# Side-chain choices for a minibinder against a Flavobacteriaceae ATPase

How can a small protein grip a surface where aromatic rings lie among acidic side chains? This site on an ATPase from Flavobacteriaceae presents both: nonpolar groups that benefit from burial, and charges that need water or a polar partner.

The target sequence is: MESTDNSIVIQQIFDKPINIVWEAISNPKQMQQWFFEQIEDFKPEIGFKTSFVVTVEDRIYTHLWELTDVIPQKKIVYNWKYLEHQGNANVIFELFEVENKTKLVLTNLGLESFPNNIPEFTHQSCVDGWNYFIKNSLKNYLSQ

The starting 74-residue minibinder is: MVLPKSAKYRFIARALKRMSPEEVERVASRVSDPETRRRVLSLLRHFYRRVRAGKDGGDLSYAELHLAFRAFMQ

Predicted complex (target, then binder):
Amino acid sequence: MESTDNSIVIQQIFDKPINIVWEAISNPKQMQQWFFEQIEDFKPEIGFKTSFVVTVEDRIYTHLWELTDVIPQKKIVYNWKYLEHQGNANVIFELFEVENKTKLVLTNLGLESFPNNIPEFTHQSCVDGWNYFIKNSLKNYLSQ
Amino acid sequence: MVLPKSAKYRFIARALKRMSPEEVERVASRVSDPETRRRVLSLLRHFYRRVRAGKDGGDLSYAELHLAFRAFMQ
Repeated sequence: MESTDNSIVIQQIFDKPINIVWEAISNPKQMQQWFFEQIEDFKPEIGFKTSFVVTVEDRIYTHLWELTDVIPQKKIVYNWKYLEHQGNANVIFELFEVENKTKLVLTNLGLESFPNNIPEFTHQSCVDGWNYFIKNSLKNYLSQ
Repeated sequence: MVLPKSAKYRFIARALKRMSPEEVERVASRVSDPETRRRVLSLLRHFYRRVRAGKDGGDLSYAELHLAFRAFMQ
């Protein structure tokens, strides 16, 4: 029985207006600074597909991204999978204006579809990774 | 999550630049297994001294950086 609650939800308020946070999560030159430096291309358009490789020790992870929803200044939805492994997940970035600041809500669904014997795919590994990316990496990037 | 060695390195280096030796001890103390805790403390002290001296963290392995990263995340 797969856990029906393997989802991850992480929130962070940034001291920047929505347009600034939107550029950080949709402009590939910015995404390379806080997210994955290996990102080759990105356009915030429904149906946009891209891929890039991250290597951890001898293990190769070819990210295959397809954007399944995009609402400018508000939302990006990824179908997120790997060439080398079965399964696919959804990753959702949502932006909300809170006074003159921006709340980003990150939701990751479908992690149970990935092989359960890969260290990087464990629920805890993904929680740690999103906490790093959103609460540390992106926060530091936007504070510069 | 697939985090490259460089991301773990940058996270730890940035954190250590803003920490005191006492704060470094506290991060290591989060690790419950005594042998792992001693190893993490040794790694963090080495990295800390280099960062505070304005040097690179050196050639820590992925496994070493991952241990330290996990300690920070706890």

All structures and outcomes here come from computation, not experiment. Target residues are always identified as such, and all others belong to the binder.

## 1. S6K

After S6K, how well does this binder bind? Probably about as well as before. In helix 1, S6 only grazes target E37, whereas lysine packs against it and forms a salt bridge. Competition from water may offset that pairing. Serine stays.

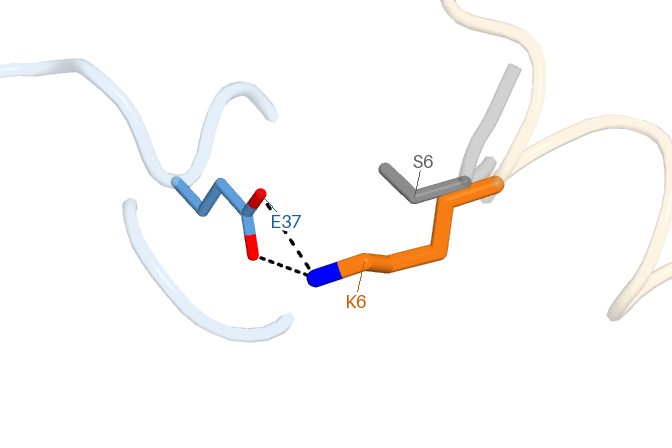
S6K beside target E37, with the old side chain gray, the new one orange and the target blue. These views use one predicted model apiece and draw its polar contacts as dashes; only those that persist from model to model count as bonds in the text.

## 2. D56E

Is predicted binding preserved, improved or reduced following D56E? Preserved. Both acids carry the same charge, and neither steadily contacts the target from this loop position. The starting design stands.

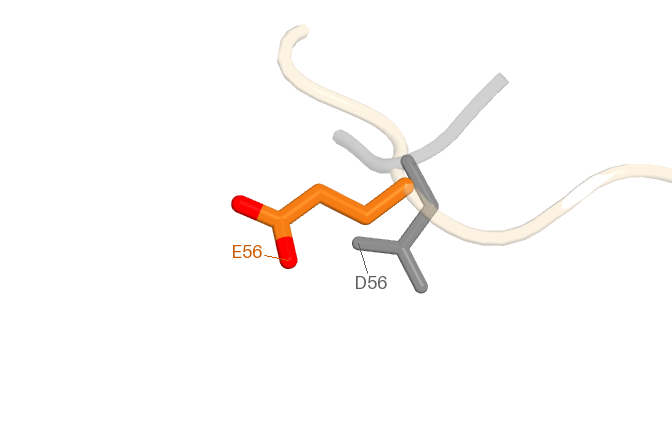
D56E, with no target residue near enough to draw.

## 3. L3V and F69M

Might the variant with L3V and F69M bind more poorly? Yes, much poorer binding is expected. In the N-terminal loop, valine keeps leucine's contacts with target Y132 and F133. In helix 4, methionine loses the phenylalanine's packing against target Y132, and M73 parts from target D128. That lost packing may explain the decline, though the substitutions come together. Neither is kept.

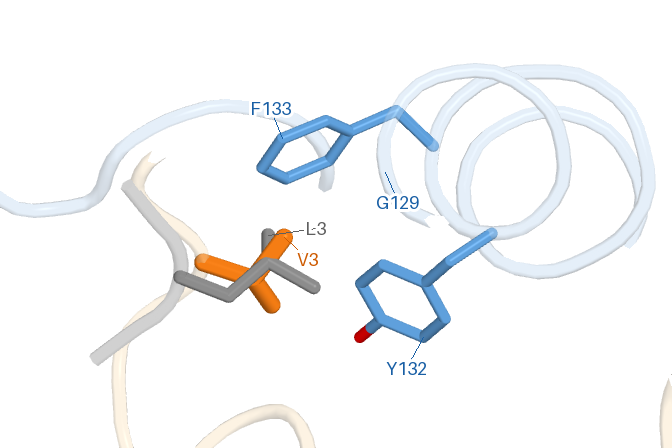
L3V near target G129, Y132 and F133.

## 4. R14D and M73L

How does R14D with M73L compare with the best design so far? It probably underperforms. In helix 1, R14 rests against target N140, while the shorter, oppositely charged aspartate finds no steady partner. In helix 4, leucine keeps methionine's contact with target D128 and adds target Y132. Losing arginine may outweigh that addition, and the pair is discarded.

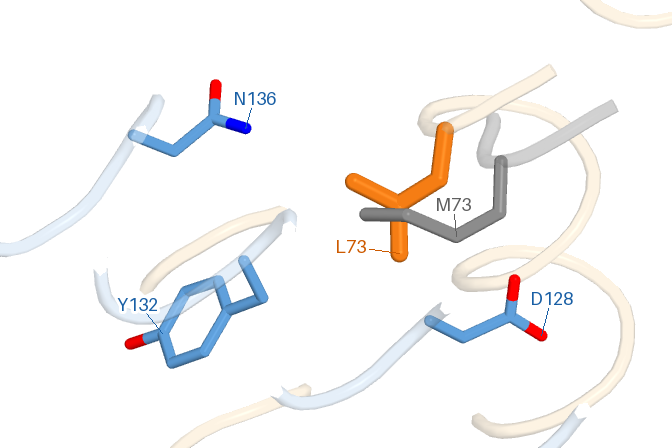
M73L near target D128, Y132 and N136.

## 5. L3F, P4Y, A7V and Y62E

After L3F, P4Y, A7V and Y62E, how well does the binder bind? Probably far less well. F3 trades target F133 for target D128 and G129. In the same loop, Y4 reaches beyond proline's partner, target V54, and hydrogen-bonds to target H63, while V7 in helix 1 adds target F133. In helix 4, E62 replaces packing against target V56 and E57 with a salt bridge to target R59, but approaches the like charge of target E120.

The binder shifts, and M1 loses its backbone hydrogen bonds to target E120 and S125. Added bulk may displace the N-terminus, but no single substitution can be blamed. All four are dropped.

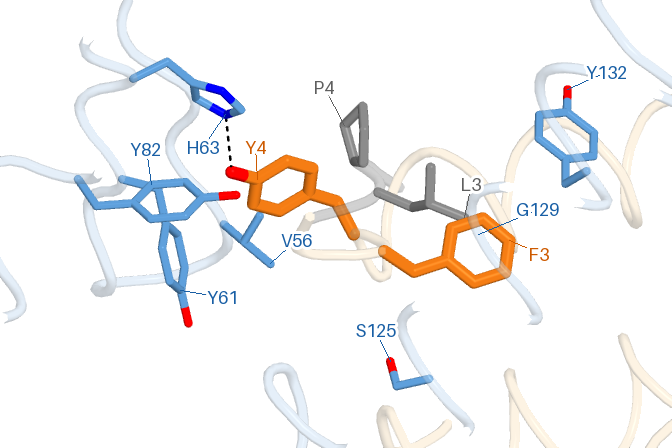
P4Y and L3F among target V56, Y61, H63, Y82, S125, G129 and Y132.

## 6. V2T, L3F, R70Y and M73S

Is predicted binding preserved, improved or reduced following V2T, L3F, R70Y and M73S? Greatly reduced. Beforehand, V2 nestles among target V54, Y61, H63, Y82 and E120, L3 meets target Y132 and F133, and R70 and M73 engage target D128 from helix 4. The variant cannot be placed reliably, so its contacts are unknown. Making two nonpolar side chains polar while adding rings plausibly spoils the fit. Nothing carries forward.

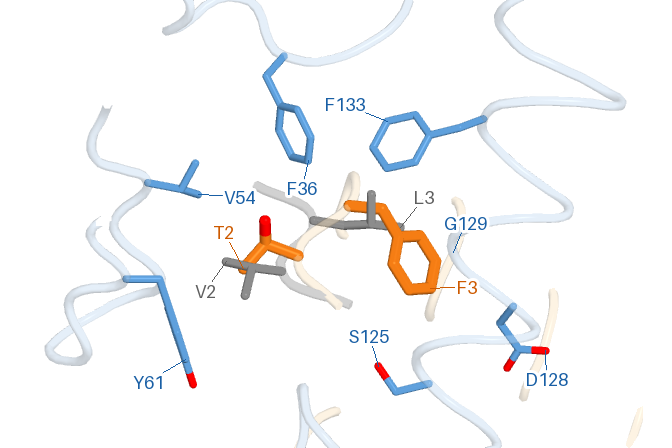
V2T and L3F with target F36, V54, Y61, S125, D128, G129 and F133.

## 7. F69L

Might F69L be expected to weaken binding? Yes, sharply. F69 lies against target Y132, but leucine makes no lasting contact, and M73 again leaves target D128. Hydrophobicity alone seems insufficient here, and the ring's reach and flat face probably matter. Phenylalanine stays.

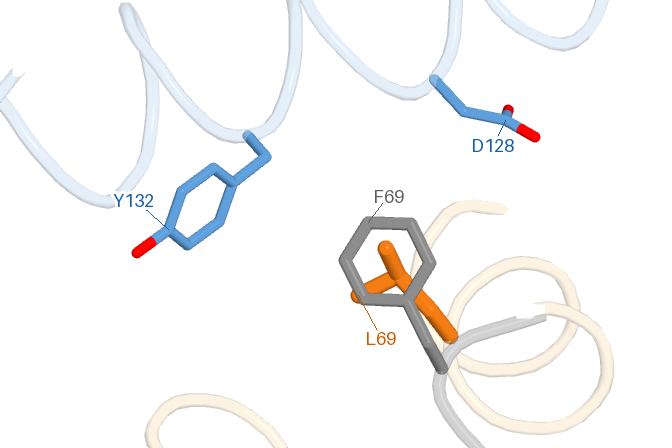
F69L beside target D128 and Y132.

## 8. F11L

How does F11L fare against the best design so far? It probably matches it. From helix 1, either side chain touches target Y132 and N136, suggesting that this position, unlike 69, does not need a ring. With no gain, F11 remains.

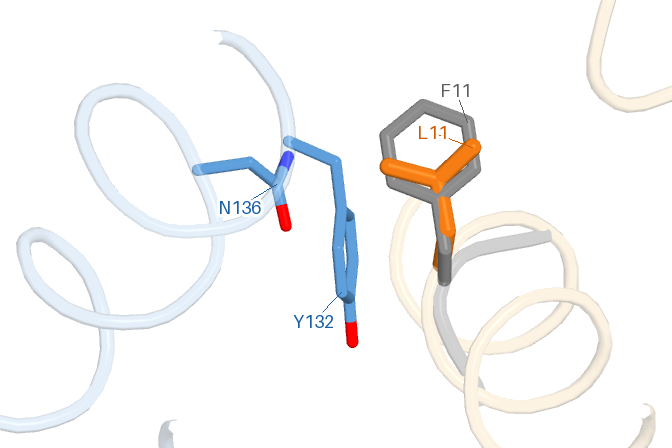
F11L beside target Y132 and N136.

## 9. A7R and A68M

After A7R and A68M, how well does the binder bind? Probably better than before. A7 touches only target Y132. Arginine keeps that contact, adds target W34 and hydrogen-bonds to the backbone of target Q32, Q33 and F35. Its long stem can lie against rings while its tip donates to carbonyl oxygens.

Position 68 in helix 4 makes no steady contact before or after. The contacts point toward arginine, but its effect is not isolated. Both substitutions carry forward.

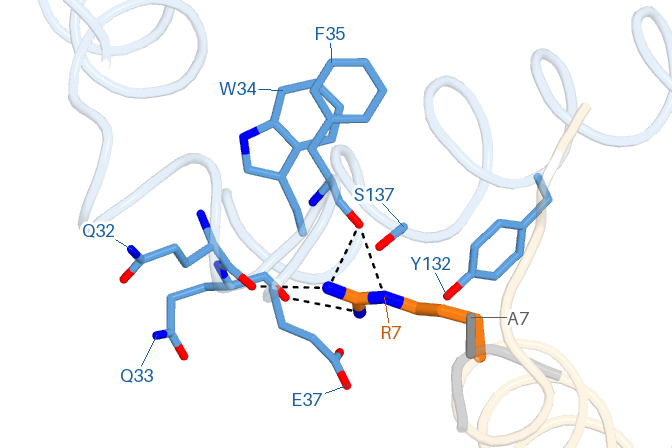
A7R among target Q32, Q33, W34, F35 and Y132.

## 10. R70H

Is predicted binding preserved, improved or reduced following R70H? Improved. Although R70 forms a salt bridge with target D128 in the starting design, it has no steady partner in the best design so far. Histidine packs against target Q124 and D128 and hydrogen-bonds to the latter, perhaps because a compact ring settles more readily than a flexible chain.

R7 also rearranges, exchanging hydrogen bonds to the backbone of target Q32 and Q33 for bonds to target Y132 and the target W34 backbone. R70H is kept.

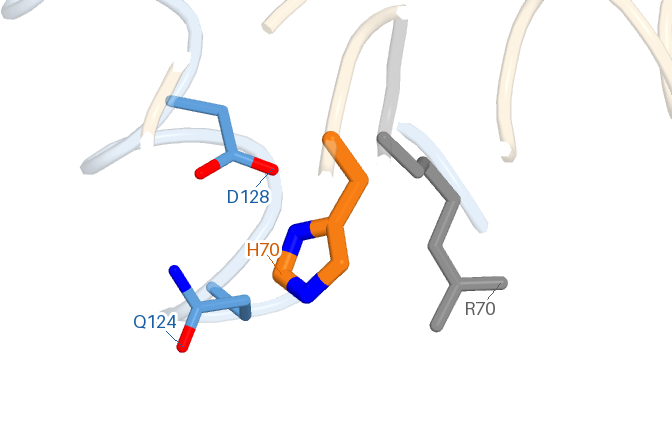
R70H beside target Q124 and D128.

## 11. L3V and M73L

Might L3V with M73L bind more poorly? No, binding should be similar. V3 still meets target Y132 and F133, and L73 retains target D128, N131 and Y132. This tolerance suggests that their earlier companions, F69M and R14D, drove those declines, although the surrounding design has since changed. The pair is not adopted here.

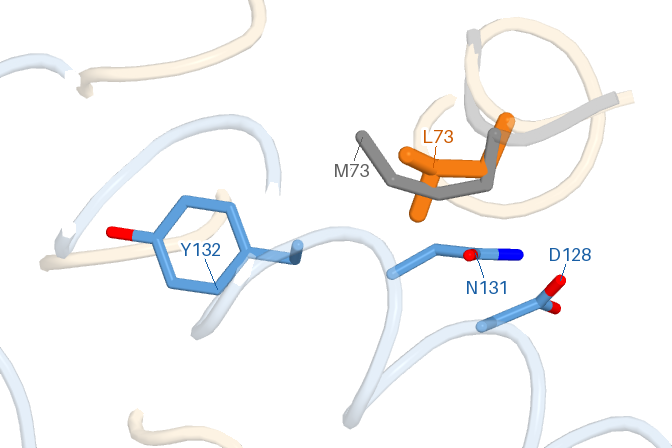
M73L near target D128, N131 and Y132.

## 12. E23D and F72L

How does E23D with F72L compare with the best design so far? It probably underperforms. Neither position 23 in helix 2 nor position 72 in helix 4 steadily touches the target, before or after, so the contacts do not explain the result. Both substitutions are dropped.

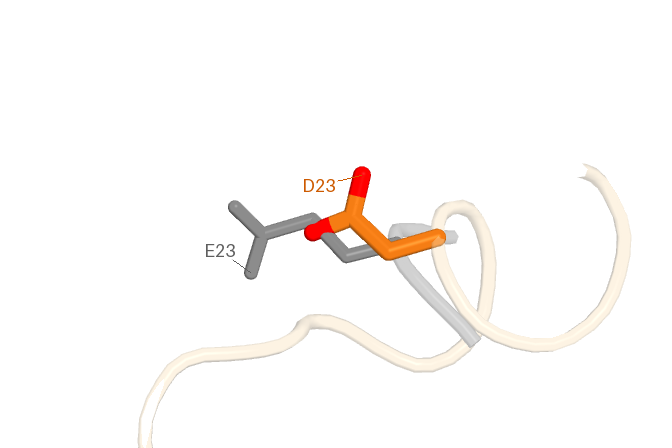
E23D, with no target residue close enough to show.

## 13. F11L and F69Y

After F11L and F69Y, how well does the binder bind? Probably far less well. L11 keeps target Y132 but loses target N136. F69 packs against target D128 and Y132, whereas tyrosine merely brushes target D128 and G129. Since F11L alone is tolerated in the starting design, the likelier cause is a hydroxyl that keeps the ring from seating. Neither is retained.

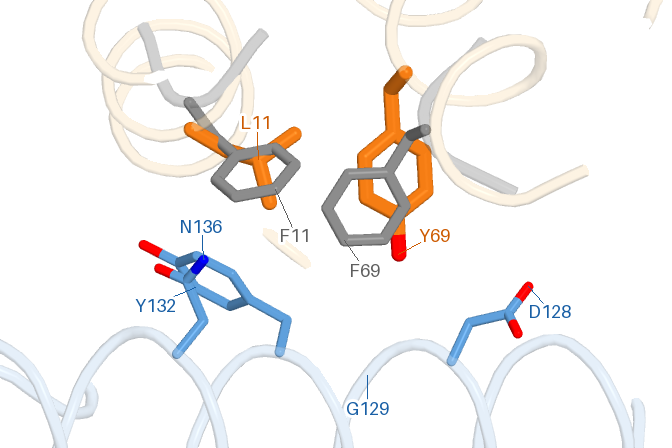
F69Y and F11L with target D128, G129, Y132 and N136.

## 14. L3Y and Y62R

Is predicted binding preserved, improved or reduced following L3Y and Y62R? Greatly reduced. Beforehand, L3 meets target Y132 and F133, while Y62 lies against target V56 and E57 and hydrogen-bonds to target E120. No trustworthy arrangement emerges for the variant, which is discarded. Every variant with a ring at position 3 fares badly, suggesting limited room, though each carries other substitutions.

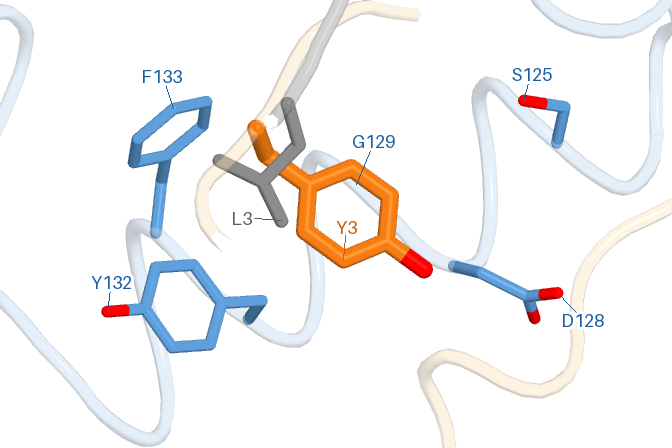
L3Y with target S125, D128, G129, Y132 and F133.

## 15. Y62L

Might Y62L be expected to bind more poorly? No, binding should be similar. Leucine keeps contact with target E57 but gives up target V56 and the hydrogen bond to target E120, so those interactions appear to contribute little. Y62 stays.

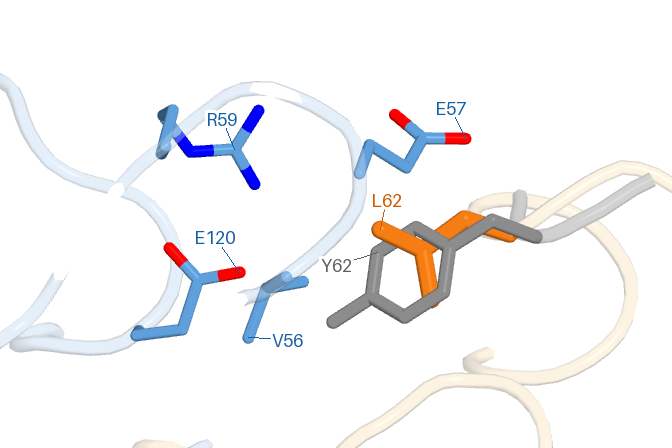
Y62L near target V56, E57, R59 and E120.

## 16. V2L and F69V

How does V2L with F69V fare against the best design so far? It probably falls short. L2 keeps target Y61 and Y82 but trades target V54 and H63 for target V56 and E120, while neighboring M1 loses target W130 and F133. The small V69 loses target D128 and Y132. Either disturbance could be responsible, and neither substitution is kept.

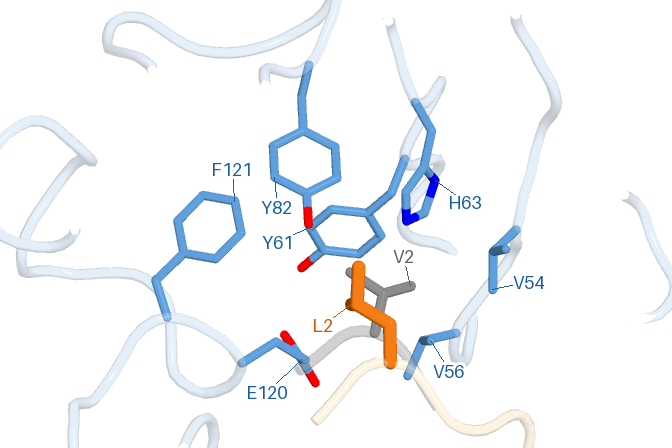
V2L among target V54, V56, Y61, H63, Y82 and E120.

## 17. L3V, D56E, H66R and M73L

After L3V, D56E, H66R and M73L, how well does the binder bind? Probably better than before. V3 and L73 retain their predecessors' contacts, and E56 stays off the interface. In helix 4, H66 has no steady partner, but arginine reaches target P119 and forms a salt bridge with target E120, despite the nearby positive charge of target R59.

The other three substitutions make little difference in variants 2 and 11, which points toward H66R, although it is never tried alone. All four are kept.

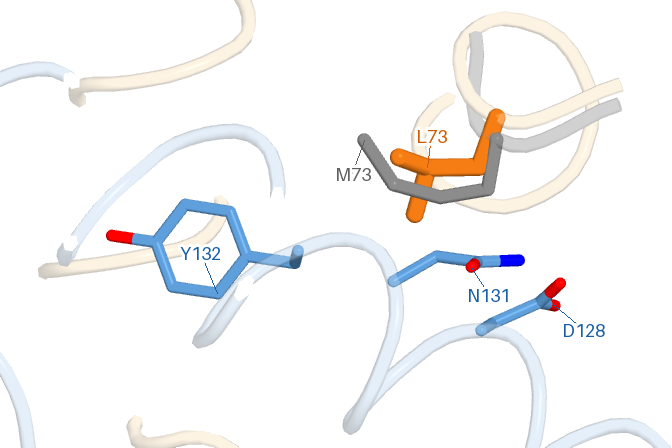
M73L beside target D128, N131 and Y132.

## What this target wants from a binder

The best design overall carries L3V, A7R, D56E, H66R, A68M, R70H and M73L, and is predicted to bind far better than the starting design.

Its sequence is: MVVPKSRKYRFIARALKRMSPEEVERVASRVSDPETRRRVLSLLRHFYRRVRAGKEGGDLSYAELRLMFHAFLQ

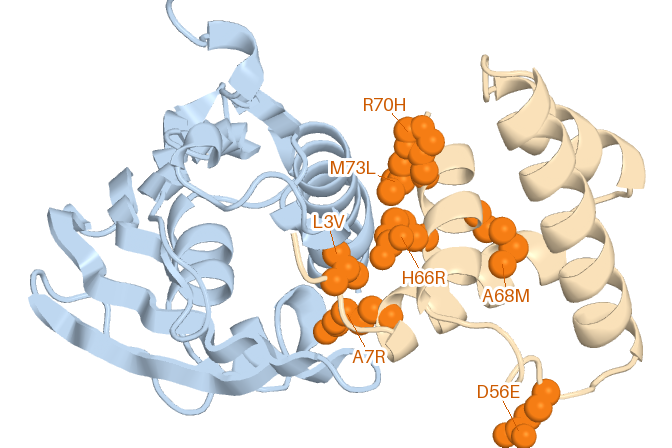
The final complex, with the target pale blue, the binder pale orange and side chains that differ from the start as orange spheres.

The predictions favor a closely fitted N-terminus. M1 makes backbone hydrogen bonds to target E120 and S125, valine at position 2 sits against the target's strands, and leucine or valine at position 3 meets target Y132 and F133. Around target Y132, they favor phenylalanine specifically at 69, while accepting phenylalanine or leucine at 11 and methionine or leucine at 73. Position 62 accepts tyrosine or leucine.

The favored polar contacts are arginine at 7 reaching the target's backbone, histidine at 70 bonding to target D128, and probably arginine at 66 pairing with target E120. A new salt bridge does not ensure a predicted gain, as S6K shows.

The predictions most clearly discourage replacing F69. With less certainty, because the evidence comes from combined substitutions, they also discourage rings at position 3, changing V2, charged residues at 62 and aspartate at 14.